Researcher: A loop leucine on the target offers a binder both its side chain and its backbone. The target is an RNA-binding S4 domain-containing protein from Actinomycetes, and the binder is a nanobody, numbered sequentially along its chain.

The target sequence: MYDVTIRDDSIRLGQFLKLANLIESGAEAKEVIADGLVTVNGEVEIRRGRQLTLGDVVEVGGMSVRVAREEV

The starting nanobody: QVQLVESGGGLVQAGGSLRLSCAASGRTSIVKRVGWFRQAQGKEREFVATINLRDGSTYYTNSVKGRFTISRDDATNTVYLQMNSLKPEDTAIYYCAAHVLVIVNDPTAPKYYVYWGQGTQVTVSS

In silico complex, binder last:
Amino acid sequence: MYDVTIRDDSIRLGQFLKLANLIESGAEAKEVIADGLVTVNGEVEIRRGRQLTLGDVVEVGGMSVRVAREEV
Amino acid sequence: QVQLVESGGGLVQAGGSLRLSCAASGRTSIVKRVGWFRQAQGKEREFVATINLRDGSTYYTNSVKGRFTISRDDATNTVYLQMNSLKPEDTAIYYCAAHVLVIVNDPTAPKYYVYWGQGTQVTVSS
């Protein structure tokens, strides 16, 4: 598992998958999420608009990524 | 959604050949890699071969190198596994699977493939 830094206090799940370089586009993220392939904190999430906050853990395709923010 | 359907399995004598097909449908543009896995009765699913659809590179498990060839036809969204010089130990259910992530981890590990076909039986008689 590794951290991906976000600029704000939260990010939408679909945007996070792109930011984390897991998925190429929003259209691809939408399909993967809608198919039930993504979990947030161990629970399947089908809404690409799910808001993620610091410390949330996203899993997809055997990859595990945590939402983080730079200090300052 | 992506759906994968395998075909081309069957019964063949040792030394023979089969070509498996993995036809993809739906939102196939999200598929970055296709792999073939197999599972013999009572055994864990094991890696056979994989192809990166972006650059065409291939990788094979040692026991099939020189005998099996993975290839693709982008126009029909189909990946093939040509299996030559078949042996009884190749008997298994063969699955194709799709990898959708941009980051390339271990392409031999099933956990990184998120879409799977139902499998096609290959039986090699001695």

How do they meet?

Modeller: Every structure and binding outcome here is computed, not measured. That leucine, Leu22, forms a backbone hydrogen bond with Val102 in the binder's CDR3 loop. Nearby, the target presents a nonpolar patch including Val60 and Met63, and an acidic stretch of Glu24, Glu28, Glu31 and Asp35. Each step alters the binder and is compared with the best design so far, the reference.

Researcher: What comes of valine 100 to tryptophan with isoleucine 103 to valine?

Modeller: The pair is predicted to bind more weakly. Val100 only grazes target Leu22, Ile23 and Val32, while Ile103 rests against target Asn21. The variant cannot be placed reliably. Tryptophan may be too bulky here, but the two effects cannot be separated.

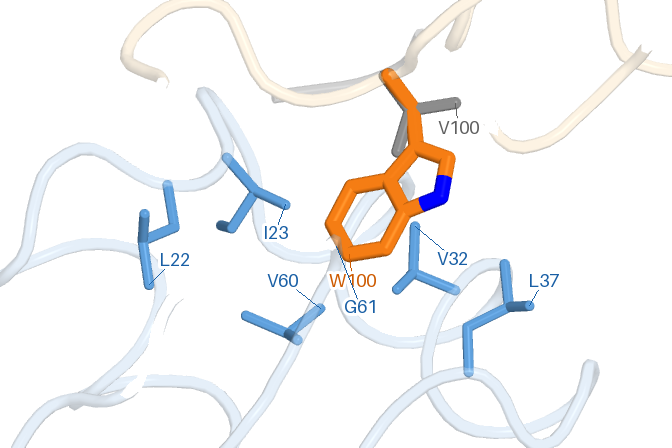
Valine 100 to tryptophan near target Leu22, Ile23 and Val32, with the old side chain gray, the new one orange and target residues blue. Throughout, dashed lines are the polar contacts of just the one model drawn; the discussion ignores those that don't recur across predictions.

Researcher: And isoleucine 30 to threonine, in CDR1?

Modeller: It is predicted to be tolerated, with binding about the same, so the reference stays. Threonine keeps the contact with target Glu28 and adds Glu31, and binder Val100 settles against target Val32, all without evident benefit.

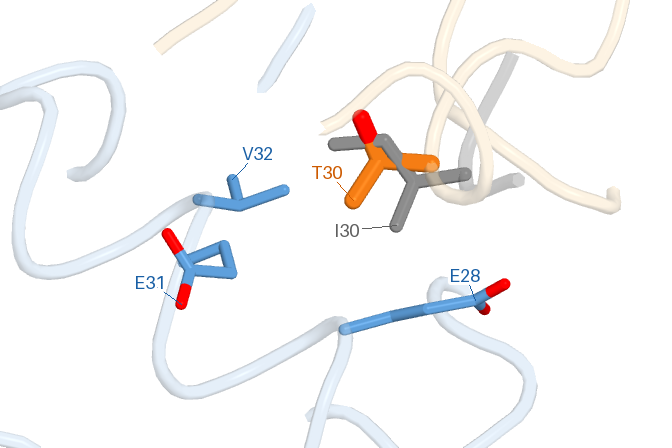
Isoleucine 30 to threonine beside target Glu28, Glu31 and Val32.

Researcher: What about tyrosine 115 to proline?

Modeller: That is predicted to be damaging. Tyr115 hydrogen-bonds to target Asp35 and lies against both it and Leu37. No dependable arrangement emerges for proline, which lacks the hydroxyl and aromatic ring that probably suit this spot.

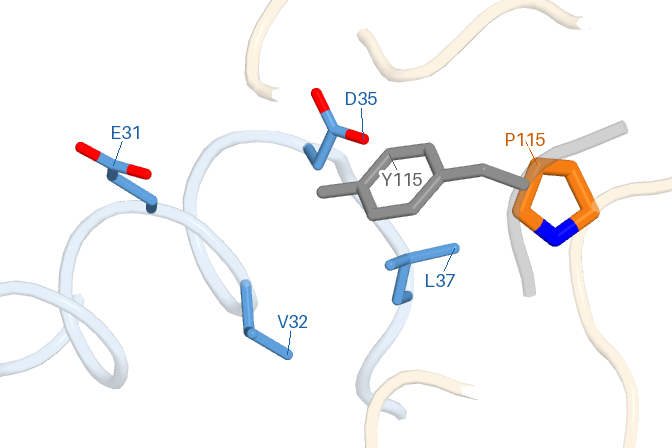
Tyrosine 115 to proline near target Asp35 and Leu37.

Researcher: How does lysine 32 to arginine fare?

Modeller: Predicted binding is essentially unchanged, and lysine stays. Arginine preserves the salt bridges to target Glu24 and Glu28 but loses the packing against Glu24, while binder Arg54 gains a bridge to Glu28. Either positive side chain seems to serve.

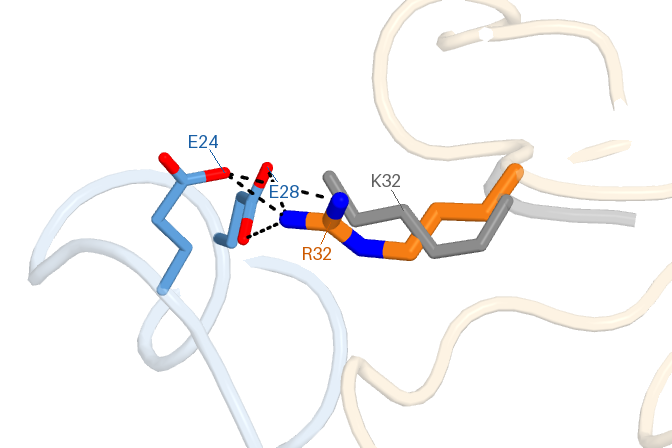
Lysine 32 to arginine with target Glu24 and Glu28.

Researcher: And lysine 32 to asparagine?

Modeller: This variant is predicted to bind more weakly, and its placement is uncertain. Asparagine is short and neutral, so it cannot form those salt bridges. Taken with arginine, this suggests that the target's glutamates favor a long, positive partner here.

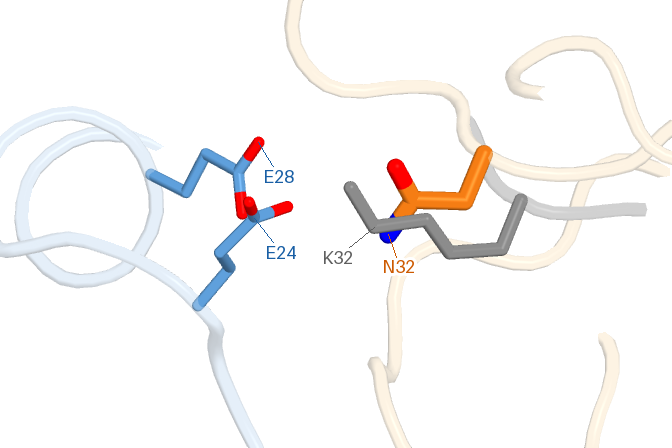
Lysine 32 to asparagine with target Glu24 and Glu28.

Researcher: What does tyrosine 112 to histidine do?

Modeller: The design is predicted to bind more tightly and becomes the reference. Tyrosine lies against target Gly62 and Met63; histidine keeps Gly62 and hydrogen-bonds to the backbone of Gly61. Glycine leaves its backbone accessible, and that bond plausibly outweighs the lost packing, including binder Leu101's against target Leu22.

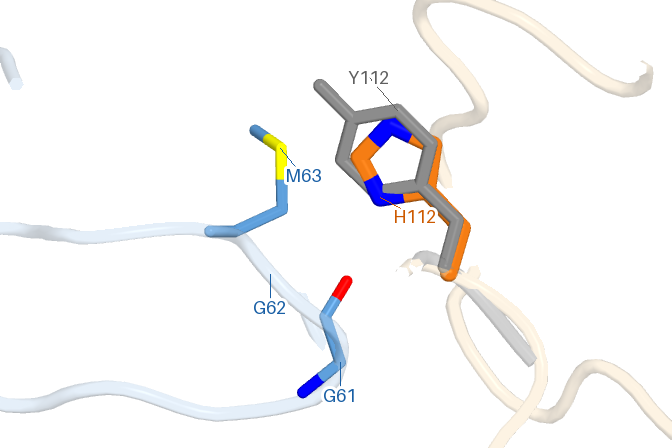
Tyrosine 112 to histidine beside target Gly61, Gly62 and Met63.

Researcher: How about leucine 101 to tyrosine with asparagine 105 to serine?

Modeller: Together they are predicted to be severely damaging. In the reference, Leu101 sits against target Val60, Gly61 and Met63, and Asn105 also touches Met63. The variant has no trustworthy model. Tyrosine might crowd the nonpolar patch, though this step isolates neither substitution.

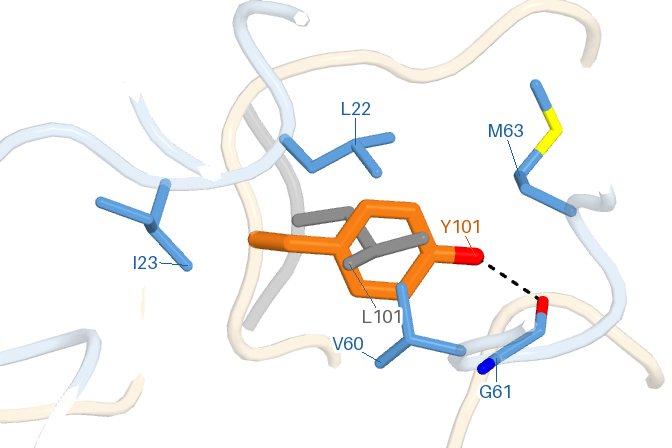
Leucine 101 to tyrosine near target Leu22, Val60, Gly61 and Met63.

Researcher: And proline 110 to glutamate?

Modeller: It is predicted to be advantageous and is carried forward. Neither residue makes lasting contact with the target. Elsewhere, binder Val100 meets target Val32 and binder Leu101 regains target Leu22, while His112 loses its packing on target Gly62. Removing a rigid proline may let CDR3 settle differently.

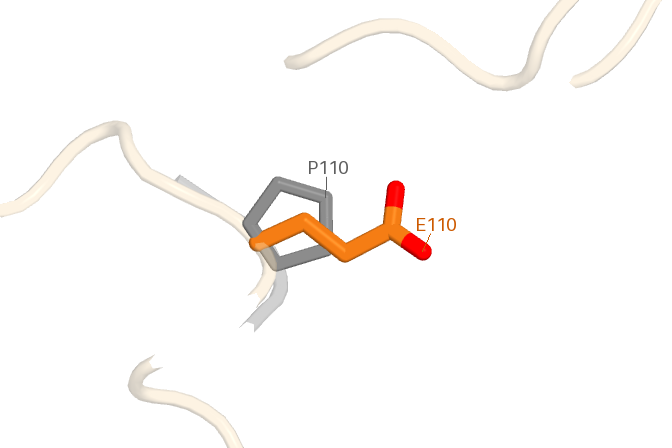
Proline 110 to glutamate, with no target residue close enough to draw.

Researcher: What happens with tyrosine 115 to alanine?

Modeller: The nanobody is predicted to bind far more weakly, with no clear position on the target. A methyl group can hardly replace tyrosine's hydrogen bond to target Asp35 or its packing against Leu37. The earlier loss with proline therefore probably reflects more than backbone strain.

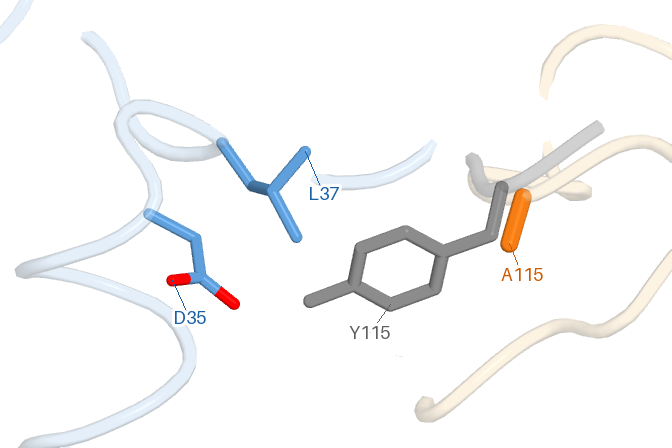
Tyrosine 115 to alanine beside target Asp35 and Leu37.

Researcher: What about arginine 27 to valine with isoleucine 30 to threonine?

Modeller: This pair is predicted to bind more tightly and becomes the reference. Val27 still touches target Glu31, without arginine's salt bridge. Position 30 keeps target Glu28 and trades Glu31 for Val32. Threonine alone makes little difference in the starting design, which hints at valine or the combination, but the background has changed. That salt bridge, at least, appears dispensable.

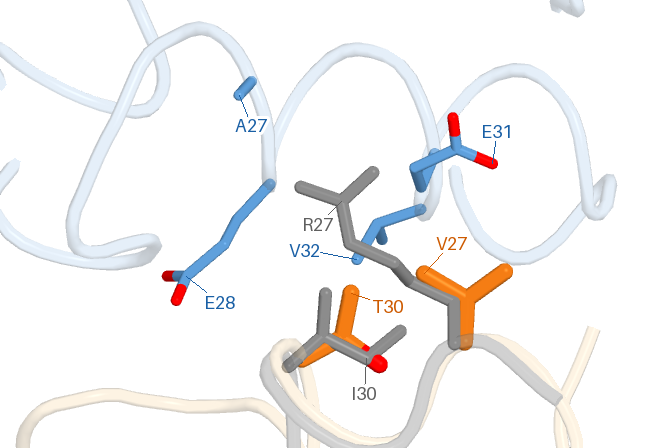
Arginine 27 to valine and isoleucine 30 to threonine near target Glu28, Glu31 and Val32.

Researcher: And valine 102 to alanine with asparagine 105 to serine?

Modeller: The variant is predicted to bind much more weakly and cannot be positioned with confidence. Besides its backbone bond, Val102 nestles against target Asn21, Leu22, Ile23 and Glu24, whereas Asn105 now has no stable contact. Lost valine packing is a likely explanation, though not an isolated one.

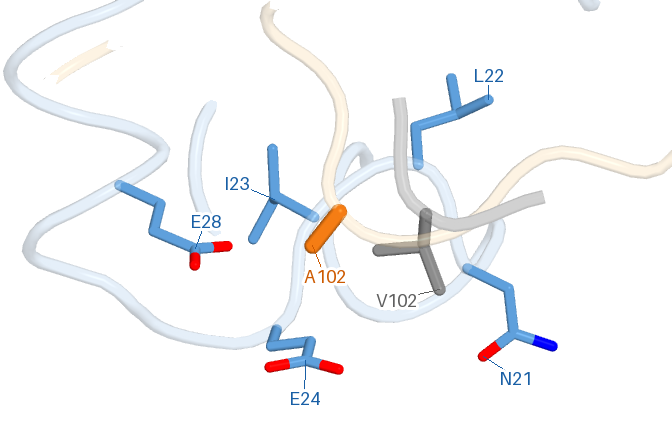
Valine 102 to alanine with target Asn21, Leu22, Ile23 and Glu24.

Researcher: How does arginine 33 to alanine with asparagine 105 to serine fare?

Modeller: That design is predicted to bind far more tightly, and both substitutions enter the reference. Neither position consistently touches the target before or after, so the contacts do not explain the gain, and neither substitution can take sole credit.

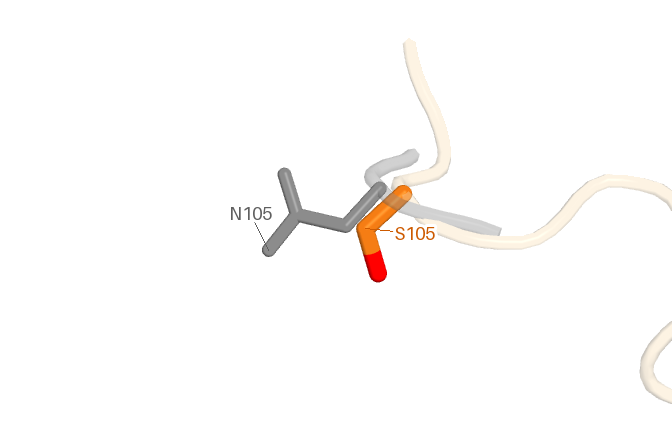
Asparagine 105 to serine, with no target residue near enough to show.

Researcher: What of leucine 101 to tyrosine with isoleucine 103 to glycine?

Modeller: They are predicted to be highly damaging, leaving no reliable picture of the complex. Leu101 covers target Leu22, Val60, Gly61 and Met63, while Ile103 merely brushes Asn21 and Met63. Both steps containing Tyr101 fare badly, suggesting a poor fit, although glycine could also loosen the loop.

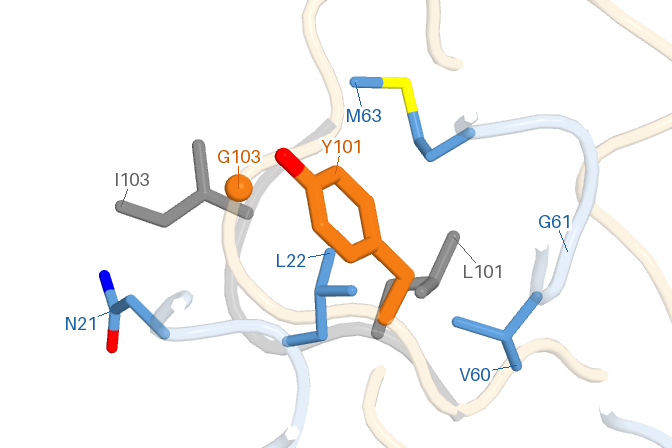
Leucine 101 to tyrosine and isoleucine 103 to glycine near target Asn21, Leu22, Val60 and Met63.

Researcher: And histidine 112 to tyrosine?

Modeller: The reversal is predicted to bind more weakly, so histidine stays. Tyrosine touches target Gly62 and Met63 but gives up the hydrogen bond to Gly61, which now packs against binder Val114 instead of Leu101. This again suggests that the hydrogen bond is worth more than a larger ring.

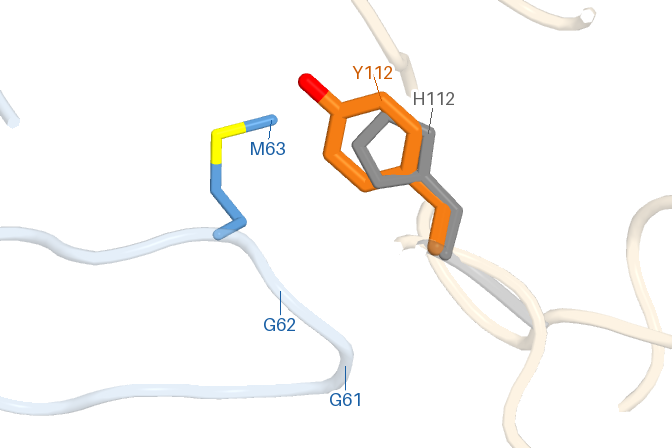
Histidine 112 to tyrosine beside target Gly61, Gly62 and Met63.

Researcher: What follows from threonine 30 to lysine with valine 102 to glycine?

Modeller: Much weaker binding is predicted. Thr30 lies against target Glu28 and Val32, and Val102 against the loop around target Leu22; the variant's contacts are too uncertain to describe. Glycine removes side-chain packing and adds flexibility, while lysine may fit poorly despite the nearby acids. Either could contribute.

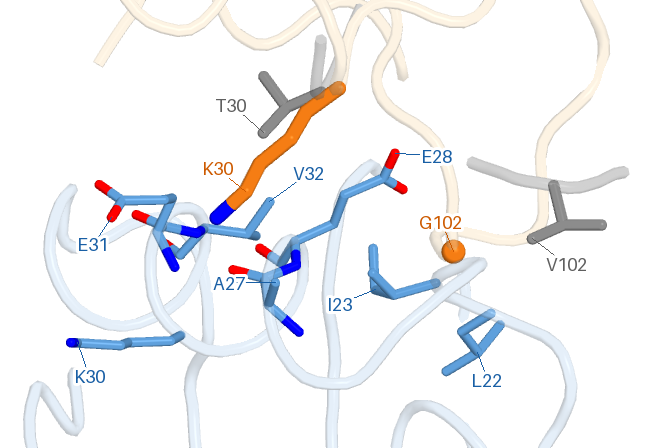
Threonine 30 to lysine and valine 102 to glycine, laid onto the reference's pose near target Leu22, Ile23, Glu28 and Val32.

Researcher: How about leucine 101 to methionine with tyrosine 115 to lysine?

Modeller: This combination is predicted to be very damaging. Methionine keeps target Val60, Gly61 and Met63 but loses Leu22. Lysine forms a salt bridge with target Asp35 but leaves Leu37. Binder Gln1 also rearranges its hydrogen bonds, and Thr30 loses target Val32. The new charge pair apparently cannot offset the lost nonpolar packing, whichever substitution matters more.

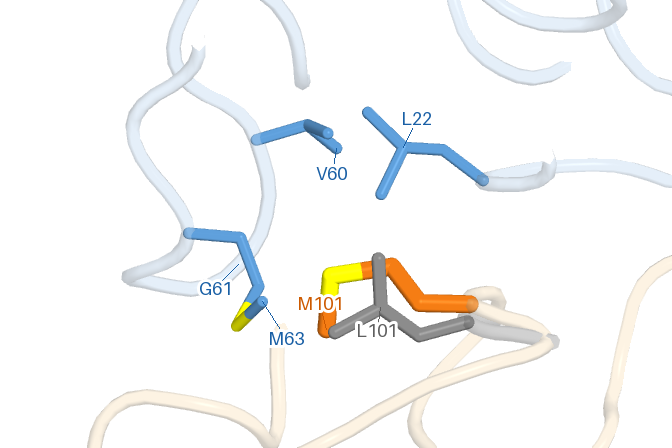
Leucine 101 to methionine with target Leu22, Val60, Gly61 and Met63.

Researcher: And valine 102 to proline with histidine 112 to methionine?

Modeller: The pair is predicted to bind far more weakly. Proline still touches target Leu22 and Glu24 but loses Asn21, Ile23 and the backbone bond to Leu22, consistent with its lack of an amide hydrogen. Methionine only skims target Gly61 and Gly62, without histidine's hydrogen bond. Both losses may matter.

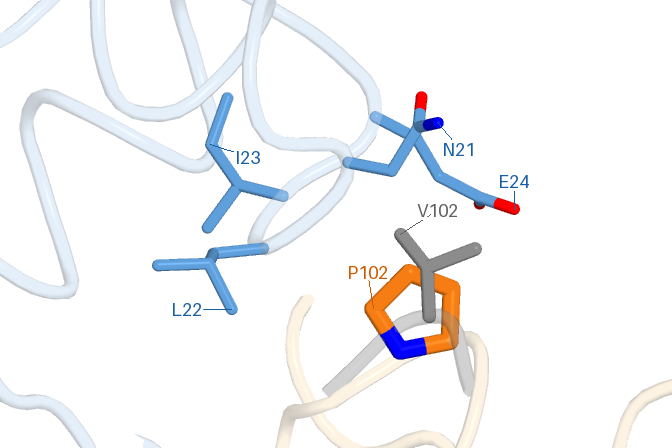
Valine 102 to proline with target Asn21, Leu22, Ile23 and Glu24.

Researcher: Which design is best overall?

Modeller: The one combining arginine 27 to valine, isoleucine 30 to threonine, arginine 33 to alanine, asparagine 105 to serine, proline 110 to glutamate and tyrosine 112 to histidine. It is predicted to bind far more tightly than the start, with a confidently modelled interface.

Its sequence: QVQLVESGGGLVQAGGSLRLSCAASGVTSTVKAVGWFRQAQGKEREFVATINLRDGSTYYTNSVKGRFTISRDDATNTVYLQMNSLKPEDTAIYYCAAHVLVIVSDPTAEKHYVYWGQGTQVTVSS

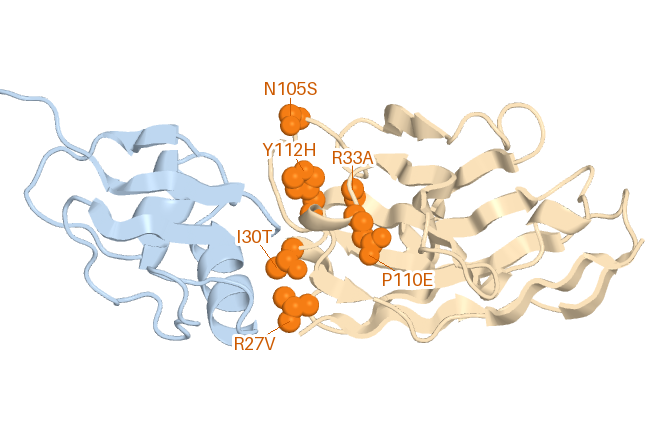
The whole final complex, with the target pale blue, the binder pale orange and side chains that differ from the start as orange spheres.

Researcher: What does this target want from a binder?

Modeller: The predictions favor a CDR3 that combines nonpolar packing with hydrogen bonds to the target's backbone: Val102 along target Leu22, Leu101 on the patch around target Val60 and Met63, and His112 reaching target Gly61. On the acidic side, they favor Tyr115 spanning target Asp35 and Leu37, and lysine or arginine at binder position 32 facing target Glu24 and Glu28. The compact Val27 and Thr30 do well together. Away from direct contact, Glu110 helps, as does Ala33 paired with Ser105.

They disfavor replacing Tyr115 or putting a short, neutral residue at position 32. On evidence from paired substitutions only, they also discourage large aromatics at binder positions 100 and 101, and alanine, glycine or proline at 102. Although the site is acidic, extra salt bridges do not by themselves promise tighter predicted binding.